Computational notebook: a nanobody against a biotin carboxyl carrier protein

The target is the biotin carboxyl carrier protein of acetyl-CoA carboxylase from Micromonospora, and the binder is a nanobody; residues are numbered sequentially along each chain.

Target sequence: MVEVEWPEGTPGVAATVPAVPLVEADAGLHYVCAPMVATLYLAPSPGADPFVSEGDHVVPGQQVAILEAMKMMIPVEADRAGEVVKVLVPNATPVEYGERLIALAVSEG

Starting nanobody sequence: EVQLVESGGGLVQTGDSLRLSCAASGSTEDAFFMAWFRQAPGKQRELVARVYRTGGIDYADFAKVRFTISRDTAKQTVYLQMSSLRPEDTAVYYCAVVDEYGTYWGQGTQVTVSS

This is the structural model for those sequences.
Amino acid sequence: MVEVEWPEGTPGVAATVPAVPLVEADAGLHYVCAPMVATLYLAPSPGADPFVSEGDHVVPGQQVAILEAMKMMIPVEADRAGEVVKVLVPNATPVEYGERLIALAVSEG
Amino acid sequence: EVQLVESGGGLVQTGDSLRLSCAASGSTEDAFFMAWFRQAPGKQRELVARVYRTGGIDYADFAKVRFTISRDTAKQTVYLQMSSLRPEDTAVYYCAVVDEYGTYWGQGTQVTVSS
């Protein structure tokens, strides 16, 4: 839906809202995405506290979830510092490659 | 879908205070955060402050001491109280609402701080 070439000073300024693309980082929003088809778990084990909740601050490298694929457990880590603004996928839910898992409001900016 | 109406801008003198308001029409229930940005002539748009759905607040370094963001959830309105204004605060101030569908911007309100 959104036309994008360059955020500021682009053709989008002439006709529409700032030409912010489909890319992440619009207004400081960033998504942690699934790197593969897997089942998402939000806690280290059944009954444990979740790795993160909405309102938590995370740093790069901080584990935020686990993906299970072919009986392998693969940690999901935040790639940016920021606040968790939404956990988009419920626990124990199948996810696809590239699916948005967690939304962050990034701190650097 | 969500429309934002900013108000409260104007021409003021150094040292003055000014309160900006941003009223949202449409639902902001699912918004991740609401925010104020500003863009001075020849500069890139920059974050001033944001308030999260949880009530948490972030300020840019330049705003921490002099500006206060607040939110009236019942009126779907976010405010920016600006104190001790300086000429470098001259900019168009934009309200933003950010949710999983994207970012919604107001048209901006001009703040001009004269010496």
């Amino acid at each position: 839906m959104v036309e994008v070439e360059w955020p500021e000073g682009t053709p989008g300024v002439a006709a529409t809202v700032p030409a912010v693309p489909l890319v992440e980082a619009d207004a400081g929003l960033h998504y942690v995405c699934a790197p593969m088809v897997a089942t998402l778990y939000l806690a280290p084990s059944p009954g444990a506290d979740p790795f993160v909740s909405e309102g938590d601050h995370v740093v790069p490298g901080q584990q935020v979830a686990i993906l299970e694929a072919m009986k392998m457990m693969i940690p999901v880590e935040a790639d940016r510092a920021g606040e968790v603004v939404k956990v988009l996928v419920p626990n124990a839910t199948p996810v696809e490659y590239g699916e948005r898992l967690i939304a962050l409001a990034v701190s650097e900016g | 879908e969500v429309q934002l109406v900013e108000s409260g801008g104007g021409l003021v003198q150094t040292g003055d205070s000014l309160r900006l308001s941003c009223a949202a029409s449409g639902s902001t229930e699912d918004a991740f955060f609401m925010a104020w940005f500003r863009q001075a002539p020849g500069k890139q748009r920059e974050l001033v402050a944001r308030v999260y759905r949880t009530g948490g607040i972030d300020y840019a370094d330049f705003a921490k001491v002099r500006f206060t963001i607040s939110r009236d959830t019942a009126k779907q309105t976010v405010y920016l109280q600006m104190s001790s204004l300086r000429p470098e605060d001259t900019a168009v101030y934009y309200c933003a609402v950010v949710d999983e569908y994207g970012t919604y911007w107001g048209q901006g309100t001009q703040v001009t701080v004269s010496s």

Every structure here is modelled, and whether a change helps or hurts binding is likewise a computed judgement, not a laboratory measurement.

The first candidate makes four changes to the starting nanobody: F to E at position 32, F to W at position 33, R to H at position 50 and E to I at position 100. It is predicted to bind worse, so the starting design remains the best design so far. In that design, F32 in CDR1 lies against the target's L29, V85, K86 and A103, while its neighbor F33 touches the target's A105. R50 in CDR2 hydrogen-bonds to the backbone of the target's A105 and V106, and E100 in CDR3 makes only slight contact with the target's Y31. With the changes, the model finds no reliable placement for the binder. Putting a charged E where F32 met a largely greasy patch may contribute, but the four changes cannot be separated.

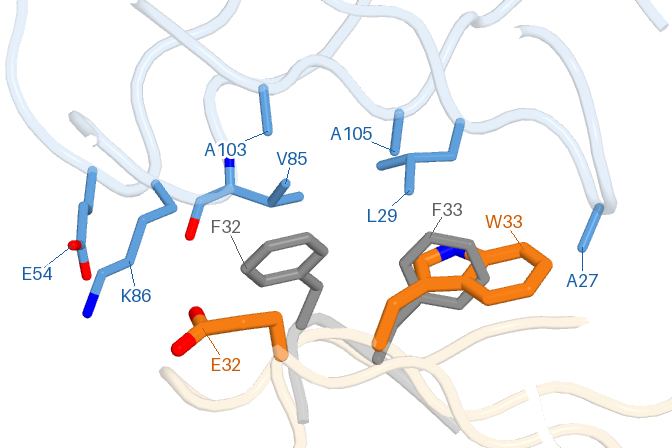
F to E at position 32 and F to W at position 33, laid onto the earlier design's pose, with old side chains gray, new ones orange and target residues including L29, V85, K86, A103 and A105 blue. These views use one predicted model apiece and draw its polar contacts as dashes; the discussion ignores those that don't recur across predictions.

The next candidate has a single change, R to Q at position 50. Predicted affinity decreases, and the best design so far is still the starting one. R50 sits in CDR2, where its side chain bonds to the backbone of the target's A105 and V106 and also rests on A105. Q50 can form hydrogen bonds too, but it is shorter and uncharged, which may be why the model cannot place this variant with confidence.

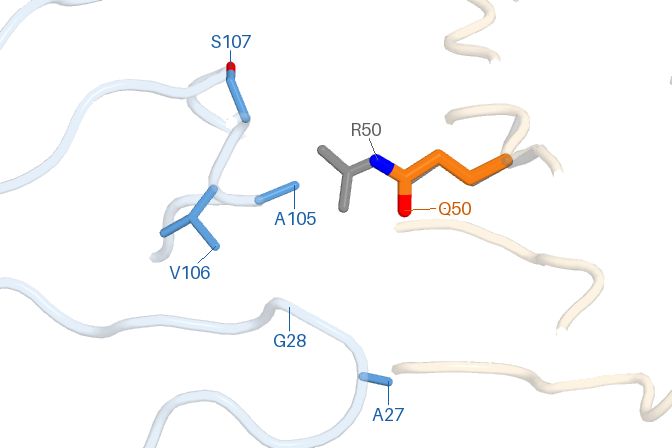
R to Q at position 50, laid onto the earlier design's pose, with the target's A105 and V106 among the residues drawn.

Now comes F to W at position 32, alone. The candidate ranks better and becomes the best design so far. The old F32 covers the target's L29, V85, K86 and A103; W32 keeps all four and adds Y31 and L88. The binder also shifts, bringing its own W105 against the target's A27. The larger aromatic surface of W probably suits this mostly greasy patch.

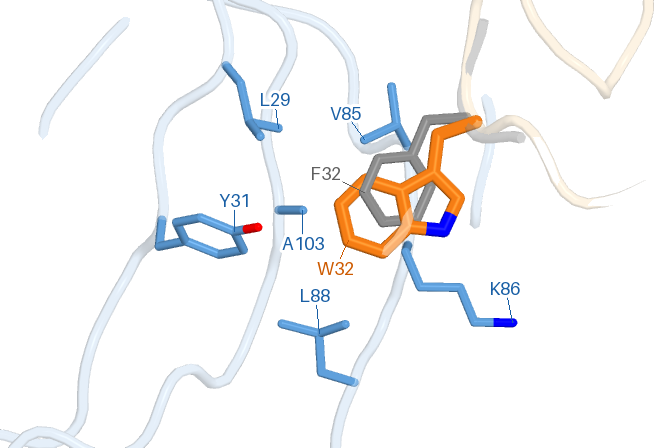
F to W at position 32, beside the target's L29, Y31, V85, K86, L88 and A103.

Building on W32, the following candidate combines Y to F at position 52, R to W at position 53, D to H at position 58 and T to E at position 103. Computed binding goes up, and all four changes are carried forward. F52 keeps Y52's contacts with the target's E83, V85 and A105. R53 had paired with the target's E54 while sitting near the like-charged K86; W53 covers both and hydrogen-bonds to the backbone of V85. D58 had been close to the target's E83, also negative, whereas H58 rests on S107. In CDR3, T103 made only slight contact, but E103 bonds to the backbone of the target's A27, despite the nearby negative charge of D26. Easing the charge clashes around positions 53 and 58 may help, though no single change can take the credit.

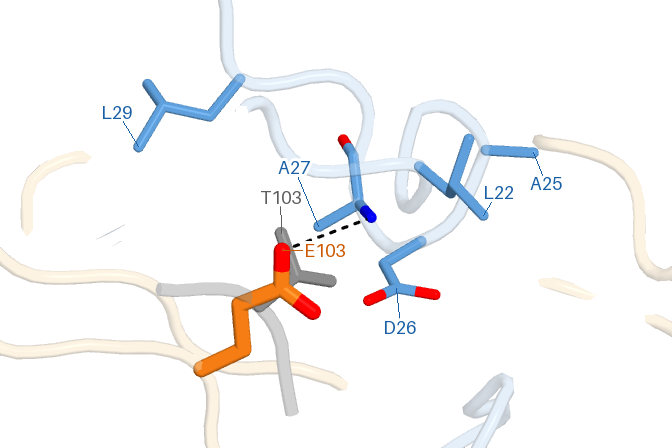
T to E at position 103, with the target's A25, D26, A27 and L29 among the residues drawn.

Three changes follow together: A to V at position 31, F to L at position 52 and D to T at position 99. The candidate is predicted to bind better and is the new best design so far. Neither position 31 nor position 99 has a steady contact with the target, before or after. L52 holds on to the target's E83 but gives up F52's contacts with V85 and A105. Meanwhile, the binder's R50 gains a salt bridge with E83 and a hydrogen bond to the backbone of A105, losing its bond to the backbone of A27. The smaller L52 may leave R50 more room to reach E83, but the three changes are not tested apart.

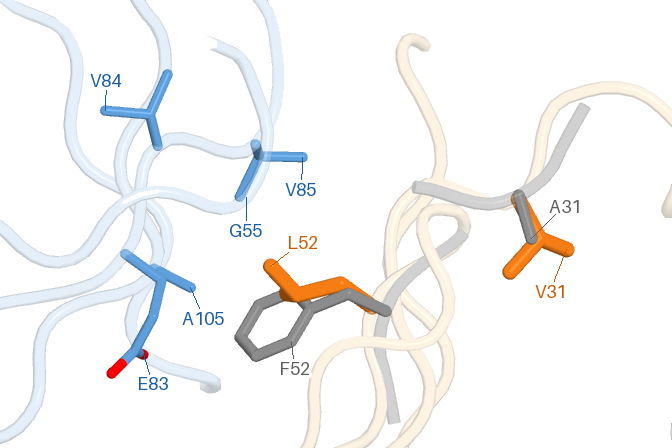
F to L at position 52 and A to V at position 31, with the target's E83, V85 and A105 among the residues drawn.

The next candidate changes L to K at position 52. It ranks far worse, and L52 stays. L52 rests against the target's E83, so a positive K might seem welcome there, yet the model loses confidence in how the binder docks. The contacts do not explain why; one possibility is that K52 competes with the binder's own R50 for the same acidic residue.

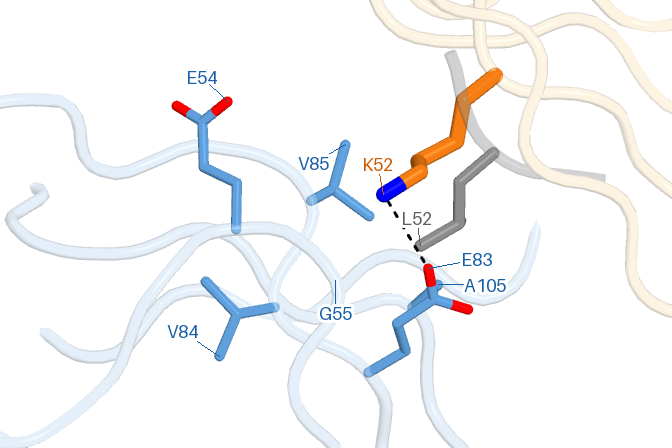
L to K at position 52, near the target's E54, G55, E83, V85 and A105.

With W to Q at position 32, predicted affinity decreases greatly, and the best design so far is unchanged. W32 spans the target's L29, Y31, V85, K86, L88 and A103, the broadest set of contacts made by any one binder residue. Q32 is smaller and polar, a likely poor match for that patch, and no dependable docked arrangement is found.

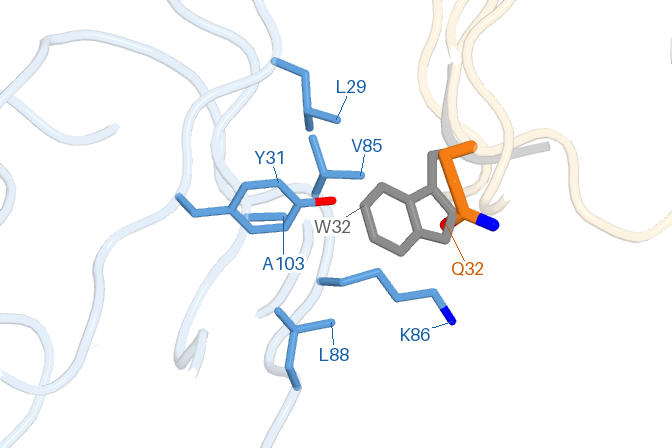
W to Q at position 32, laid onto the earlier design's pose, with the target's L29, Y31, V85, K86, L88 and A103.

Another candidate joins W to F at position 32, W to R at position 53, I to L at position 57 and H to E at position 58. The set is predicted to diminish binding strongly, and none of it is kept. F32 still reaches all six target residues that W32 touched. R53 regains a salt bridge with the target's E54 but again sits near the like-charged K86. Position 57 has no steady target contact either way, and E58 gives up H58's contact with the target's E83, keeping only a faint touch on V106 and S107. The binder shifts, and R50 loses its salt bridge with E83. Returning negative charge near E83 may be part of the problem, but the blame cannot be divided.

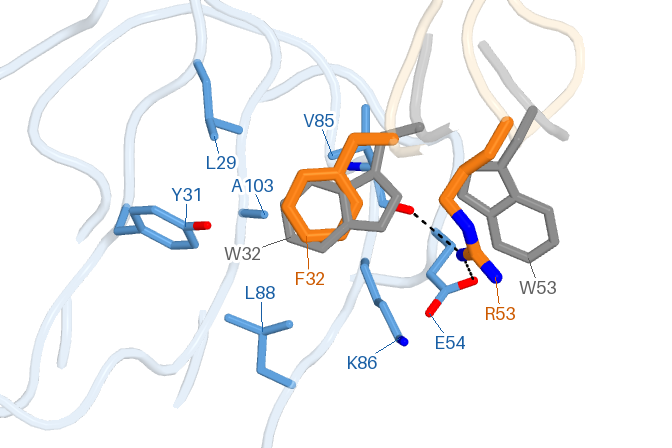
W to F at position 32 and W to R at position 53, with the target's L29, Y31, E54, V85 and K86 among the residues drawn.

W to E at position 53, H to N at position 58 and E to W at position 103 are tried together. Computed binding goes down by a wide margin, so W53, H58 and E103 all remain. They had been touching, respectively, the target's E54 and K86, its E83 and S107, and its A27. The combined variant has no trustworthy pose. E53 would bring negative charge toward the target's E54, a plausible cost, but which change matters most is unknown.

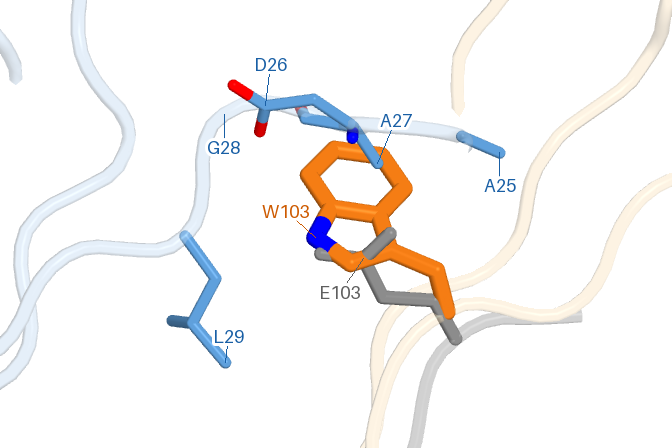
E to W at position 103, laid onto the earlier design's pose, near the target's A25, D26, A27, G28 and L29.

The single change R to D at position 50 comes next. This candidate ranks far worse, and R50 is retained. R50 now forms a salt bridge with the target's E83 as well as hydrogen bonds to the backbone of A105 and V106. D50 reverses the charge, so repulsion from E83 probably replaces attraction, and the predicted docking becomes unreliable.

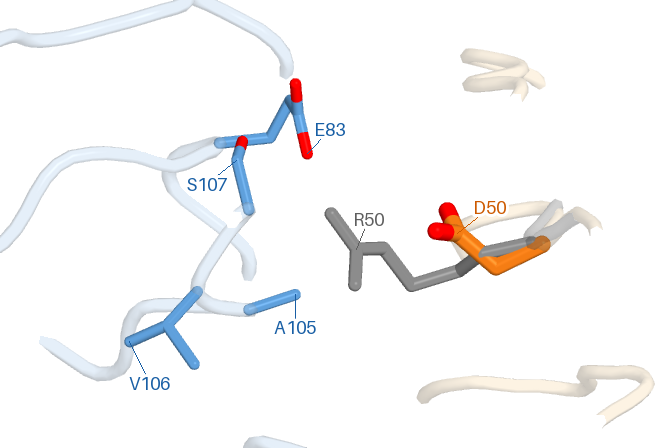
R to D at position 50, laid onto the earlier design's pose, with the target's E83, A105, V106 and S107.

F to L at position 33, R to N at position 50 and V to I at position 98 form the next candidate. It is predicted to bind far worse, leaving the best design so far as it was. F33 had covered the target's A27, V85 and A105, R50 had held E83, and V98 in CDR3 had touched L29. None of these contacts can be relied on in the variant. N50 lacks the charge to pair with E83, a likely loss, but the effects of L33 and I98 stay hidden within the group.

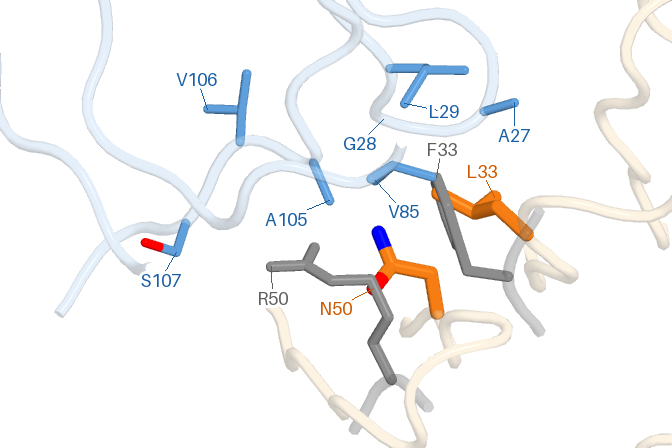
F to L at position 33 and R to N at position 50, with the target's A27, V85, A105 and V106 among the residues drawn.

For T to H at position 54, computed binding goes down sharply, and T54 stays. T54 in CDR2 touches the target's E54 and G55; H54 keeps only G55. The neighboring W53 also loses its contact with the target's E54 and its hydrogen bond to the backbone of V85. The bulkier H may crowd this spot and disturb W53.

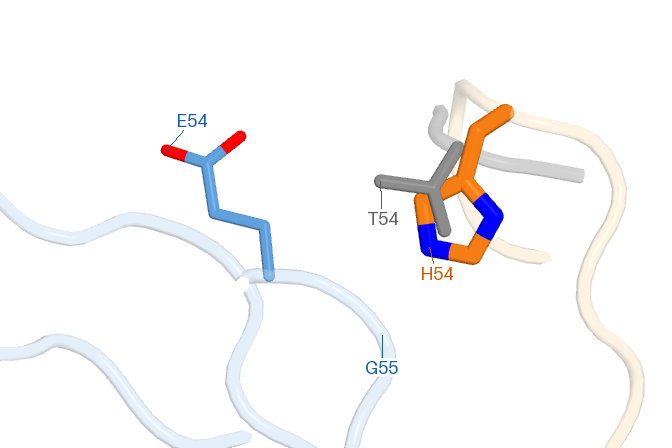
T to H at position 54, beside the target's E54 and G55.

At position 98, V to R is tested alone. Predicted affinity decreases severely, and the change is dropped. V98 is a small, greasy residue resting on the target's equally greasy L29. R98 is long and charged, probably unsuited to that contact, and the model cannot settle on a docked pose.

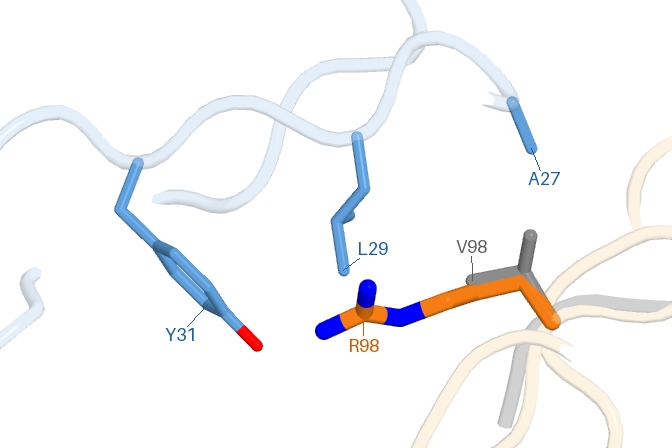
V to R at position 98, laid onto the earlier design's pose, near the target's A27, L29 and Y31.

Next is F to Q at position 33. It is predicted to diminish binding greatly, so F33 is kept. Q33 swaps F33's contacts with the target's A27, V85 and A105 for a hydrogen bond to the backbone of A27. The binder shifts: W32 loses L29 and A103, and R50 loses its salt bridge with E83, although T54 gains a hydrogen bond to E83. One new polar bond apparently does not repay the lost aromatic contact.

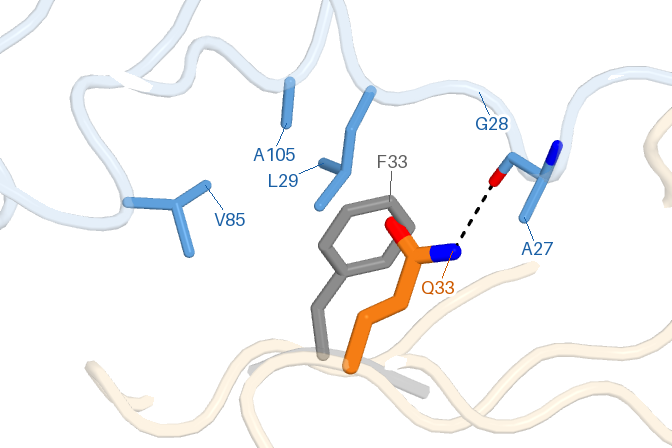
F to Q at position 33, with the target's A27, G28, L29, V85 and A105.

The candidate with W to E at position 32, F to L at position 33 and L to I at position 52 ranks far worse, and the best design so far holds. W32 and F33 had covered much of the target's greasy surface, and L52 had rested on E83; here the placement is too uncertain to credit any contact. A charged E32 is a likely misfit against that surface, while L33 and I52 cannot be judged separately.

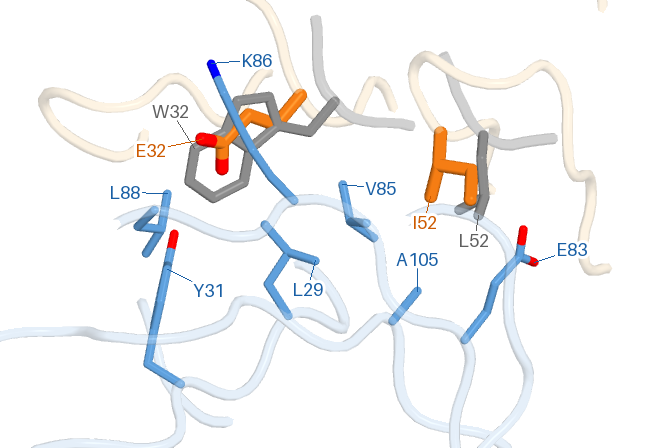
W to E at position 32 and L to I at position 52, with the target's L29, Y31, E83, V85 and K86 among the residues drawn.

The last candidate brings W to F at position 32, F to Y at position 33 and W to R at position 53. Computed binding goes far down, and the changes are not adopted. F32 keeps most of W32's contacts but loses the target's L88. Y33 gains hydrogen bonds to the backbone of the target's A27 and L29 while losing V85, and R53 pairs with E54 but no longer touches K86. The backbone of the binder's E100 also bonds to Y31. These new polar contacts do not explain the fall; lost aromatic surface at positions 32 and 53 may outweigh them.

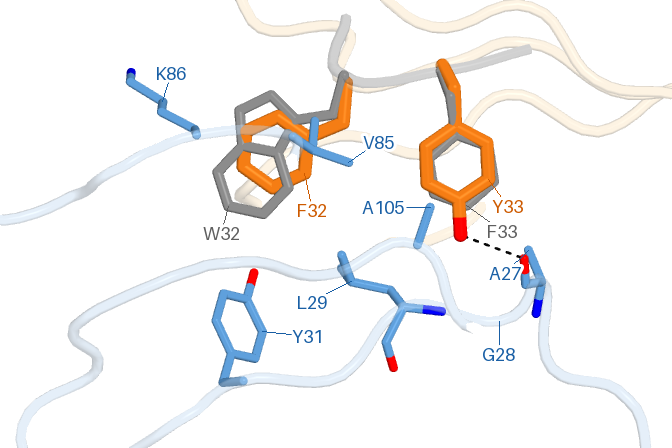
W to F at position 32 and F to Y at position 33, with the old binder laid onto the new pose and the target's A27, L29, Y31, V85 and K86 among the residues drawn.

The overall best is therefore the design that gained V31, L52 and T99 on top of W32, W53, H58 and E103. It is predicted to bind far better than the starting nanobody, with a confidently modelled interface.

Final nanobody sequence: EVQLVESGGGLVQTGDSLRLSCAASGSTEDVWFMAWFRQAPGKQRELVARVLWTGGIHYADFAKVRFTISRDTAKQTVYLQMSSLRPEDTAVYYCAVVTEYGEYWGQGTQVTVSS

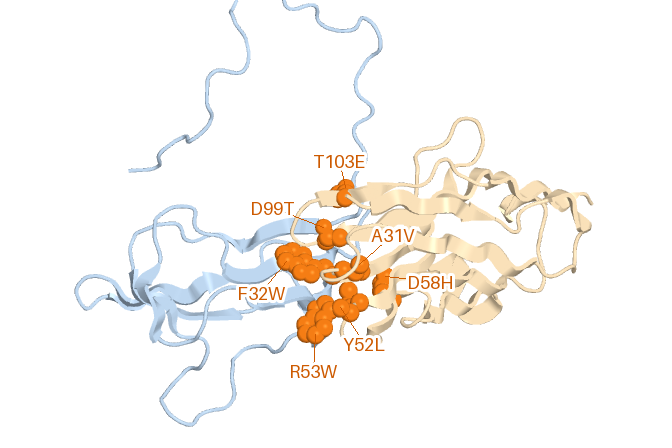
The whole final complex, with the target pale blue, the binder pale orange and the side chains that differ from the start shown as orange spheres.

What the predictions favor for this target is a broad aromatic residue at position 32, set against L29, Y31, V85, K86, L88 and A103. W improves on F there when tested alone, and polar Q fails alone. Position 33 favors F: Q fails alone, while W, L and Y fail only in company, so their own effects are uncertain. Position 50 calls for R, long and positive, to meet E83 and the backbone of A105 and V106; Q and D each fail alone. Position 98 suits a small greasy side chain against L29, and R is to be avoided, with I unresolved. At position 54 the modest T is preferred to H. L at position 52, W at 53, H at 58 and E at 103 all belong to the best design, but each arrived with other changes, so their separate worth is unproven; only K at position 52 is clearly disfavored by itself. V31 and T99 have no steady target contact, and their value remains open. In general, the predictions advise against putting polar or charged groups on the greasy patch around L29 and V85, or negative charge beside E83.